The site on this target, a putative hydrolase or acyltransferase of the alpha/beta superfamily from Cytophagales, poses a problem of mixed chemistry. Its mostly helical surface sets phenylalanines, prolines and aliphatic side chains among lysines and acids. A binder has to cover the greasy parts without stranding the charges beside them.

Target sequence: MISFTKQGAGKPIILLHGFCETKEMWKIFSEQLSKSHKVYCLDLPGFGESSLKVSQLNLEEVAVTLHDWMEEQEIQKPIIIGHSLGGYVALAMAELMGSEIDGIGLFHSTAFADDQEKKHTRNKTITFIKKHGVEKFIDSFVPPLFSAQHQERLVEEIATLIQYGKKTAKKTVIAYIQAMRDRKDRFEVWKTFGGAKLMIAGTLDPAIKIEASKEHEPFATAYHELEGVGHMGMFEAKKPSLIYVLAFLEKGSTQI

Starting binder sequence: KRKMTKLERIQFYSDLAKVMKEINNEDELKEILNSPKYKDISSDDLYNLSLAFYEVFGPSFGDF

Predicted structure:
Amino acid sequence: MISFTKQGAGKPIILLHGFCETKEMWKIFSEQLSKSHKVYCLDLPGFGESSLKVSQLNLEEVAVTLHDWMEEQEIQKPIIIGHSLGGYVALAMAELMGSEIDGIGLFHSTAFADDQEKKHTRNKTITFIKKHGVEKFIDSFVPPLFSAQHQERLVEEIATLIQYGKKTAKKTVIAYIQAMRDRKDRFEVWKTFGGAKLMIAGTLDPAIKIEASKEHEPFATAYHELEGVGHMGMFEAKKPSLIYVLAFLEKGSTQI
Amino acid sequence: KRKMTKLERIQFYSDLAKVMKEINNEDELKEILNSPKYKDISSDDLYNLSLAFYEVFGPSFGDF
């Protein structure tokens, strides 16, 4: 079962949250976008109010589950924008569905697979969670995602994200870390996907290095760098991010 | 020793990510937690948690 919100009318937009986030992260963003579009914000399987329906978790299976959900909702030719993990899922969906998707957006995300050093960090994270629990991990995980210069004004937003992240079941958290660690490189999907392509990157993002993001620019329909922003531009630079997304959506369903 | 404010907790974990990249051992971690910035809010529980992060992640803490 996929829990979601639906707001507005017009061309369909699907917003995918990141690791240990929920559809609620998109609340303010979706309120603005729904003035001109039909906006769906969903909880990925196992997060928030969505159930996990697969026996083993990989991003291809998440993509199939979301494709089935799209068919149930009669969503045709959406633009799919994903934050971090949600971007990895959006690329898996683009690979599965091809021209059934009008566009994809990578918001603090990447089409590259993890390198060996990042895979090692993923394994360390699993070890930590098994020993110390999800709550201690989430306490440490969320704050560094924000640029230090933005933390004072965003203190309540950060605290809310931590609160929601702590509700995620330990087995779900570990399963998604494994899925991210083991994901295949989808840079070829990014290069060759025929629909519209957006990337929004933070210049101070600790999780998605700006140098890796720059490699995506030659193949993007729209590419934006948020100066001084970490991993959470939808909070840290809300207005510029909304402007970039709206501009992309106006060009949005450009088919080849 | 007083409880951290919400903002101090957030800033602590961000600072800790930076600190973990710069220290070489547990004694340096202890020194930082005893520094003027943290001395009023540092506790054995906070030190033990920070040590658990250091032992598992070392300089990769915060690179999740």

The minibinder has 64 residues, so every residue numbered above 100 here belongs to the target. Its first helix lies near target Pro143 and Val155, its third helix near Phe128, and its tail reaches Phe137 and Phe141. All structures and binding outcomes are computed predictions, with no affinity measurements behind them. Each mutant is built on, and compared with, the incumbent, the best design so far.

## Mutant 1: position 52

When A52I is applied, predicted binding weakens sharply. Binder Ala52, in the third helix, rests against target His132. The mutant yields no reliable bound structure, so we can only infer that a bulky, beta-branched isoleucine crowds a spot where a methyl group fits.

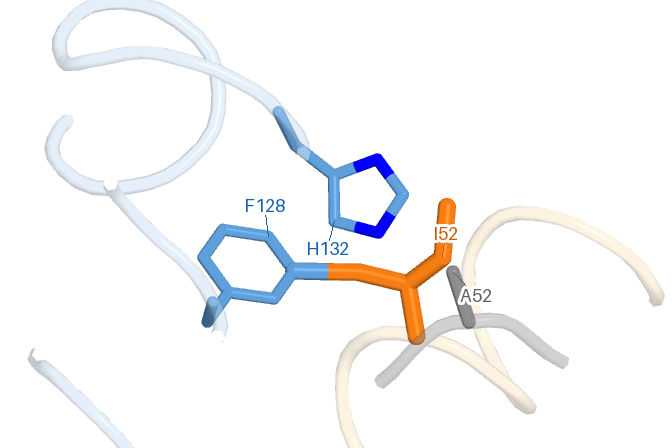
A52I near target Phe128 and His132, with the old side chain gray, the new one orange and target residues blue. These views use one predicted model apiece and draw its polar contacts as dashes; the description keeps to bonds found in a majority of the models.

## Mutant 2: position 49

Here's my read on L49D: probably a gain in predicted affinity. Leu49, also in the third helix, lies against target Lys136 but offers nothing to its charge. Aspartate keeps that contact and adds a salt bridge, the likely source of the gain. L49D enters the incumbent.

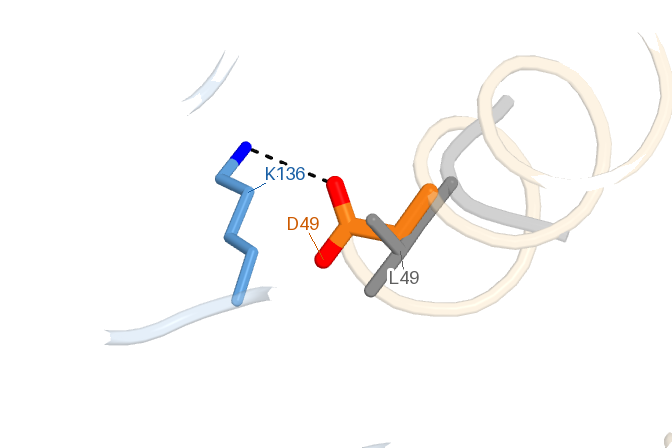
L49D with target Lys136.

## Mutant 3: position 13

Incorporating Y13R is expected to reduce affinity greatly. In the first helix, Tyr13 covers target Asp139, Ser140 and Pro143. Arginine could in principle pair with the aspartate, yet no dependable complex emerges. A flexible cation is presumably a poor substitute for a flat ring against proline.

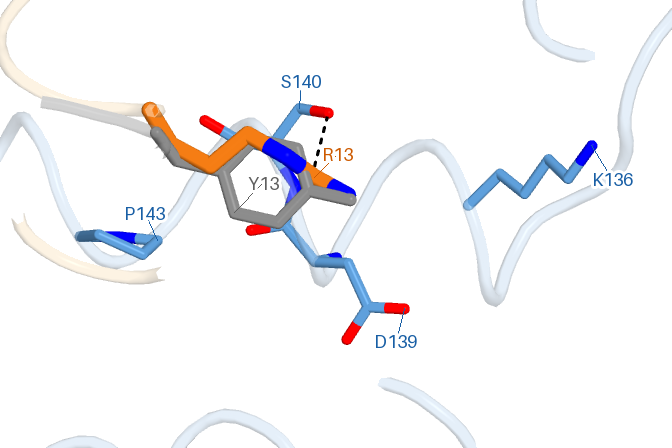
Y13R with target Lys136, Asp139, Ser140 and Pro143.

## Mutant 4: position 60

When S60D is applied, predicted binding should stay about the same. Ser60, in the tail, only grazes target Thr121 and Lys124. Aspartate forms a salt bridge with Lys124 but also approaches the like charge of Glu117, and the two effects may cancel. The incumbent keeps serine.

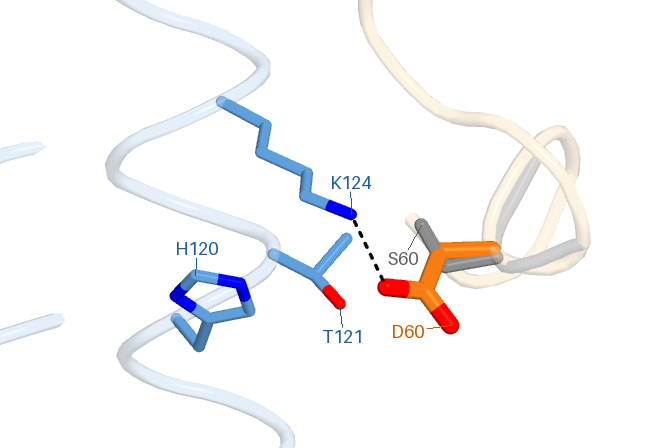
S60D with target His120, Thr121 and Lys124.

## Mutant 5: positions 9, 14, 57 and 64

My read on R9M+S14R+F57H+F64H is a large loss in predicted affinity. In the first helix, Arg9 pairs with target Asp139 and Ser14 hydrogen-bonds to Gln151. Phe57, in the third helix, lies on Lys124, Thr125 and Phe128, while the terminal Phe64 meets Phe137 and Phe141. The mutant removes a charge, enlarges a small polar residue and makes both rings more polar. With no trustworthy model of the complex, we cannot apportion the blame.

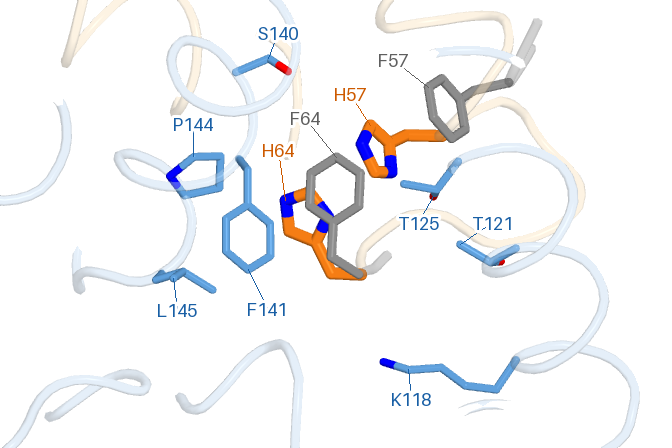
F64H and F57H with target Lys118, Thr121, Thr125, Ser140, Phe141, Pro144 and Leu145.

## Mutant 6: position 57

Incorporating F57T is predicted to cut affinity severely. This time binder Phe57 changes alone, and again no convincing complex forms. Threonine could still make the backbone hydrogen bond to target Lys124, so the likelier cause is the missing ring, which spans Phe128, Thr125 and the lysine's side chain.

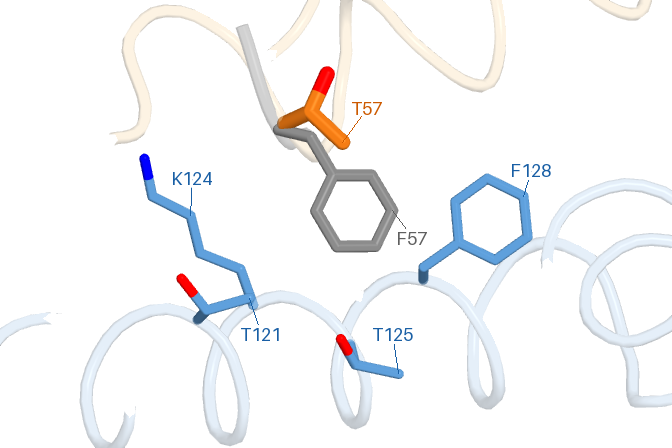
F57T with target Thr121, Lys124, Thr125 and Phe128.

## Mutant 7: positions 6, 11, 13 and 57

When K6I+Q11N+Y13W+F57D is applied, modelled binding weakens drastically, and the binder's placement becomes uncertain. In the first helix, Lys6 gives up the charge that pairs with target Glu156, Gln11 shortens where it brushes Gln151, and the ring at 13 grows. An acid in place of Phe57 could explain the result by itself, so we learn little about the other replacements.

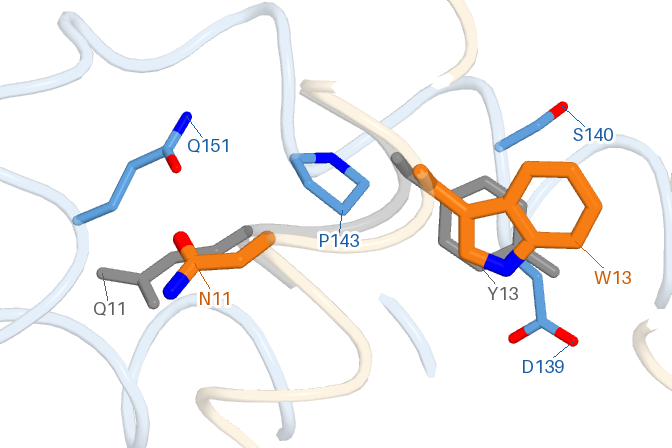
Y13W and Q11N with target Asp139, Ser140, Pro143 and Gln151.

## Mutant 8: position 61

My read on F61N is a probable loss in predicted affinity. Phe61, in the tail, leans on target Ser140, whereas asparagine holds no lasting contact. Binder Ala17 picks up Pro144, but Phe57 loses its backbone hydrogen bond to Lys124, and Asp63 and Phe64 lose theirs to Lys118. The ring may therefore help position the whole tail. The incumbent stands.

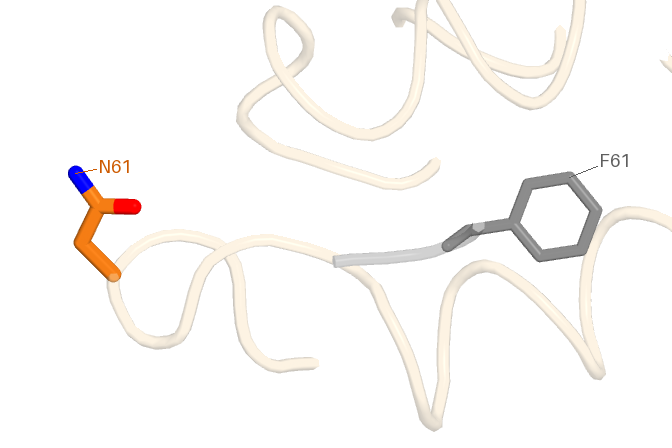
F61N, with the old binder laid onto the new pose and no target residue close enough to draw.

## Mutant 9: positions 10, 11, 17 and 60

Incorporating I10F+Q11N+A17V+S60D is expected to boost affinity. In the first helix, Phe10 retains isoleucine's contacts with target Pro143, Val155 and Ile158, leaves Gln151, and extends to Ala159 and Ile162. Asn11 makes a backbone hydrogen bond to Gln151, and Val17 reaches Pro144, which alanine did not steadily touch. Asp60 again pairs with Lys124. Binder Leu7 also gains contact with Gln151, and Tyr13 with Pro144.

Fuller coverage of the nonpolar surface is a plausible explanation, particularly as S60D alone made little difference, but no single replacement can claim the credit. All four join the incumbent.

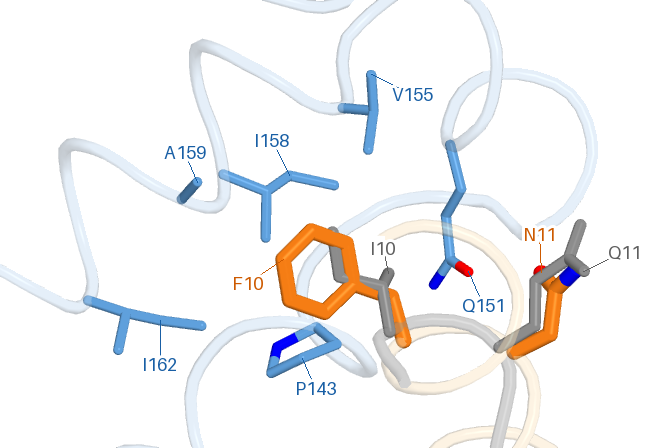
I10F and Q11N with target Pro143, Gln151, Val155, Ile158, Ala159 and Ile162.

## Mutant 10: positions 10, 13, 14 and 60

When F10L+Y13N+S14I+D60T is applied, predicted binding falls steeply. Leu10 no longer reaches target Ala159 or Ile162. Asn13 exchanges tyrosine's broad packing for a hydrogen bond to the Asp139 backbone. Ile14 touches Pro143 and Gln151 but cannot make serine's hydrogen bond, and Thr60 merely skims Lys124, without a salt bridge.

Binder Leu7 and Asn11 also let go of Gln151, and Phe57 loses its backbone bond to Lys124. The damage is too widespread to assign to one replacement.

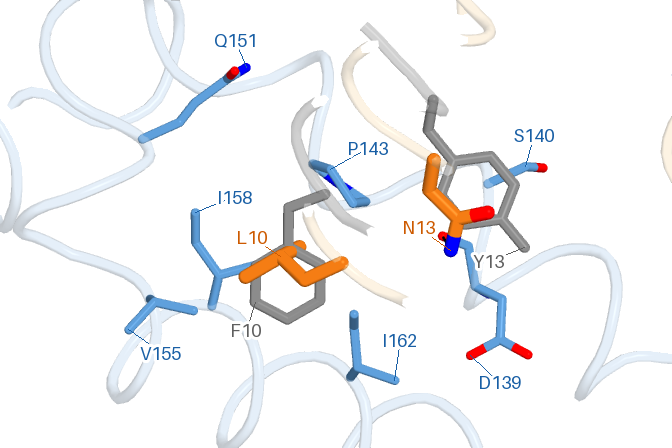
F10L and Y13N with target Asp139, Ser140, Pro143, Gln151, Val155, Ile158 and Ile162.

## Mutant 11: position 6

Here's my read on K6G: probably a large loss in predicted affinity. Binder Lys6 forms a salt bridge with target Glu156, while glycine only just meets Val155. Glycine also tends to destabilize helices, so both the lost charge and a looser first helix may contribute.

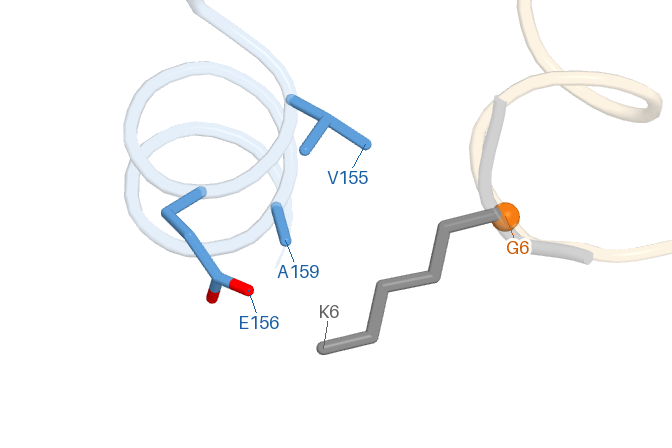
K6G with target Val155, Glu156 and Ala159.

## Mutant 12: position 45

Incorporating D45E should leave predicted affinity essentially unchanged. Asp45, in the third helix, has no stable target partner. The longer glutamate forms a salt bridge with target Lys136, and binder Glu55 gains one with Lys131. Perhaps these add little because exposed ion pairs compete with water and Lys136 already has Asp49. The incumbent keeps Asp45.

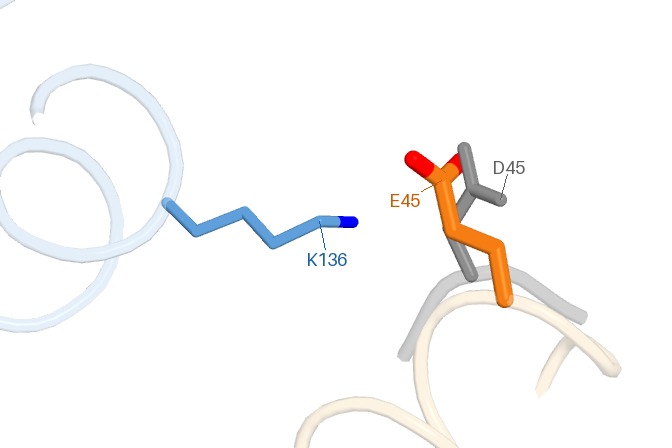
D45E with target Lys136.

## Mutant 13: position 57

When F57Q is applied, binding is expected to weaken greatly, and no credible bound structure results. Glutamine is longer than threonine, but it lacks the flat, nonpolar face that binder Phe57 presents to target Lys124, Thr125 and Phe128. Reach alone appears insufficient here.

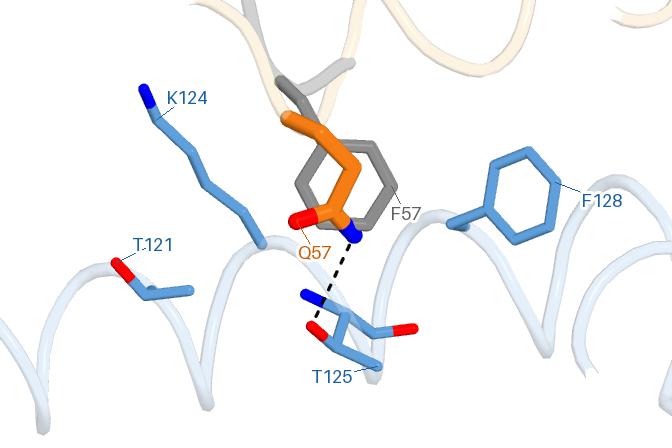
F57Q with target Thr121, Lys124, Thr125 and Phe128.

## Mutant 14: position 42

My read on S42V is a probable gain in predicted affinity. Position 42 sits in a binder loop, and neither serine nor valine stays in touch with the target. The contacts therefore do not explain the result, though an effect on the binder's own shape is possible. S42V enters the incumbent.

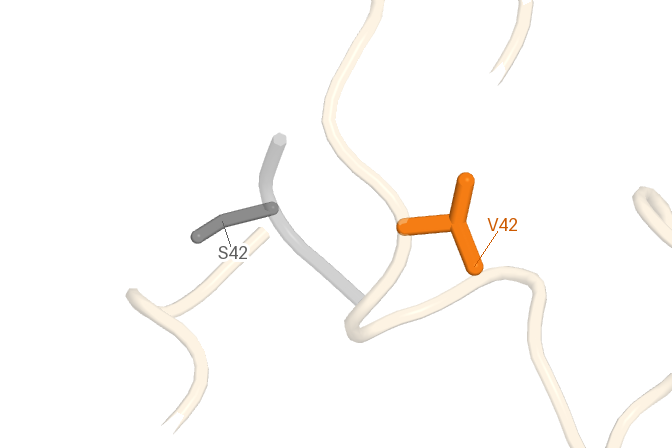
S42V, with the old binder laid onto the new pose and no target residue close enough to draw.

## Mutant 15: positions 13, 17, 56 and 60

Incorporating Y13P+V17A+V56I+D60E is predicted to reduce affinity sharply, leaving no well-defined complex. Proline removes the Tyr13 ring and may kink the first helix, while alanine shortens the side chain touching target Pro144. Ile56 adds bulk where the third helix meets Lys124 and Phe128, and Glu60 lengthens the acid paired with Lys124. Proline is the obvious suspect, but its effect is not isolated.

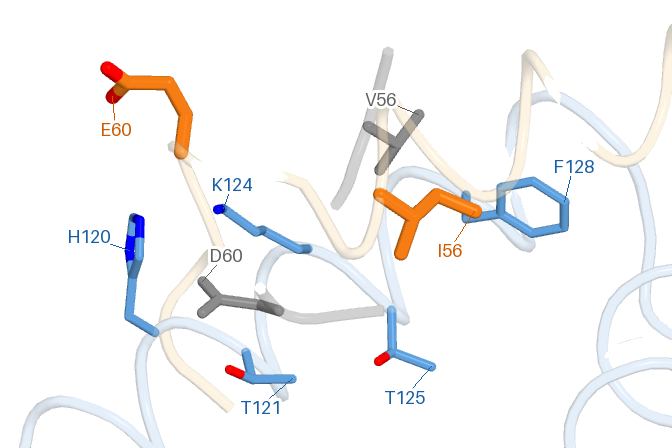
V56I and D60E, with the mutant laid onto the earlier design's pose, beside target His120, Thr121, Lys124, Thr125 and Phe128.

## What the target asks of a binder

The best design overall is mutant 14, carrying I10F+Q11N+A17V+S42V+L49D+S60D. Its predicted binding is far better than the starting design's, and its interface is modelled with confidence.

Final binder sequence: KRKMTKLERFNFYSDLVKVMKEINNEDELKEILNSPKYKDIVSDDLYNDSLAFYEVFGPDFGDF

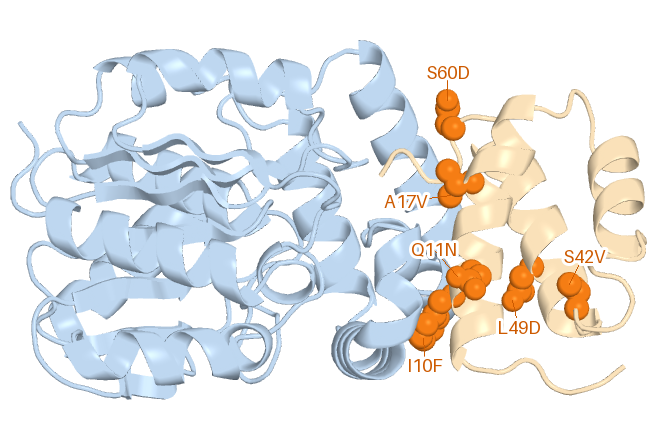
The whole final complex, with the target pale blue, the binder pale orange and side chains that differ from the start as orange spheres.

The predictions favor aromatic rings at the heart of the interface: binder Tyr13 over target Pro143, Phe57 against Phe128, and Phe61 by Ser140. Phe10 and Val17 extend the nonpolar coverage toward Ile162 and Pro144, though their support comes only from combined replacements. Phe53, Val56 and Phe64 also contribute packing, but none is tested alone.

Around these, the models favor complementary charges, most clearly Lys6 facing target Glu156 and Asp49 facing Lys136. Extra salt bridges from positions 45 or 60 bring no evident benefit on their own. Valine is preferred to serine at 42, for reasons the interface does not reveal.

The predictions argue against branched bulk at 52, glycine at 6, and trading the rings at 13, 57 or 61 for polar or charged side chains.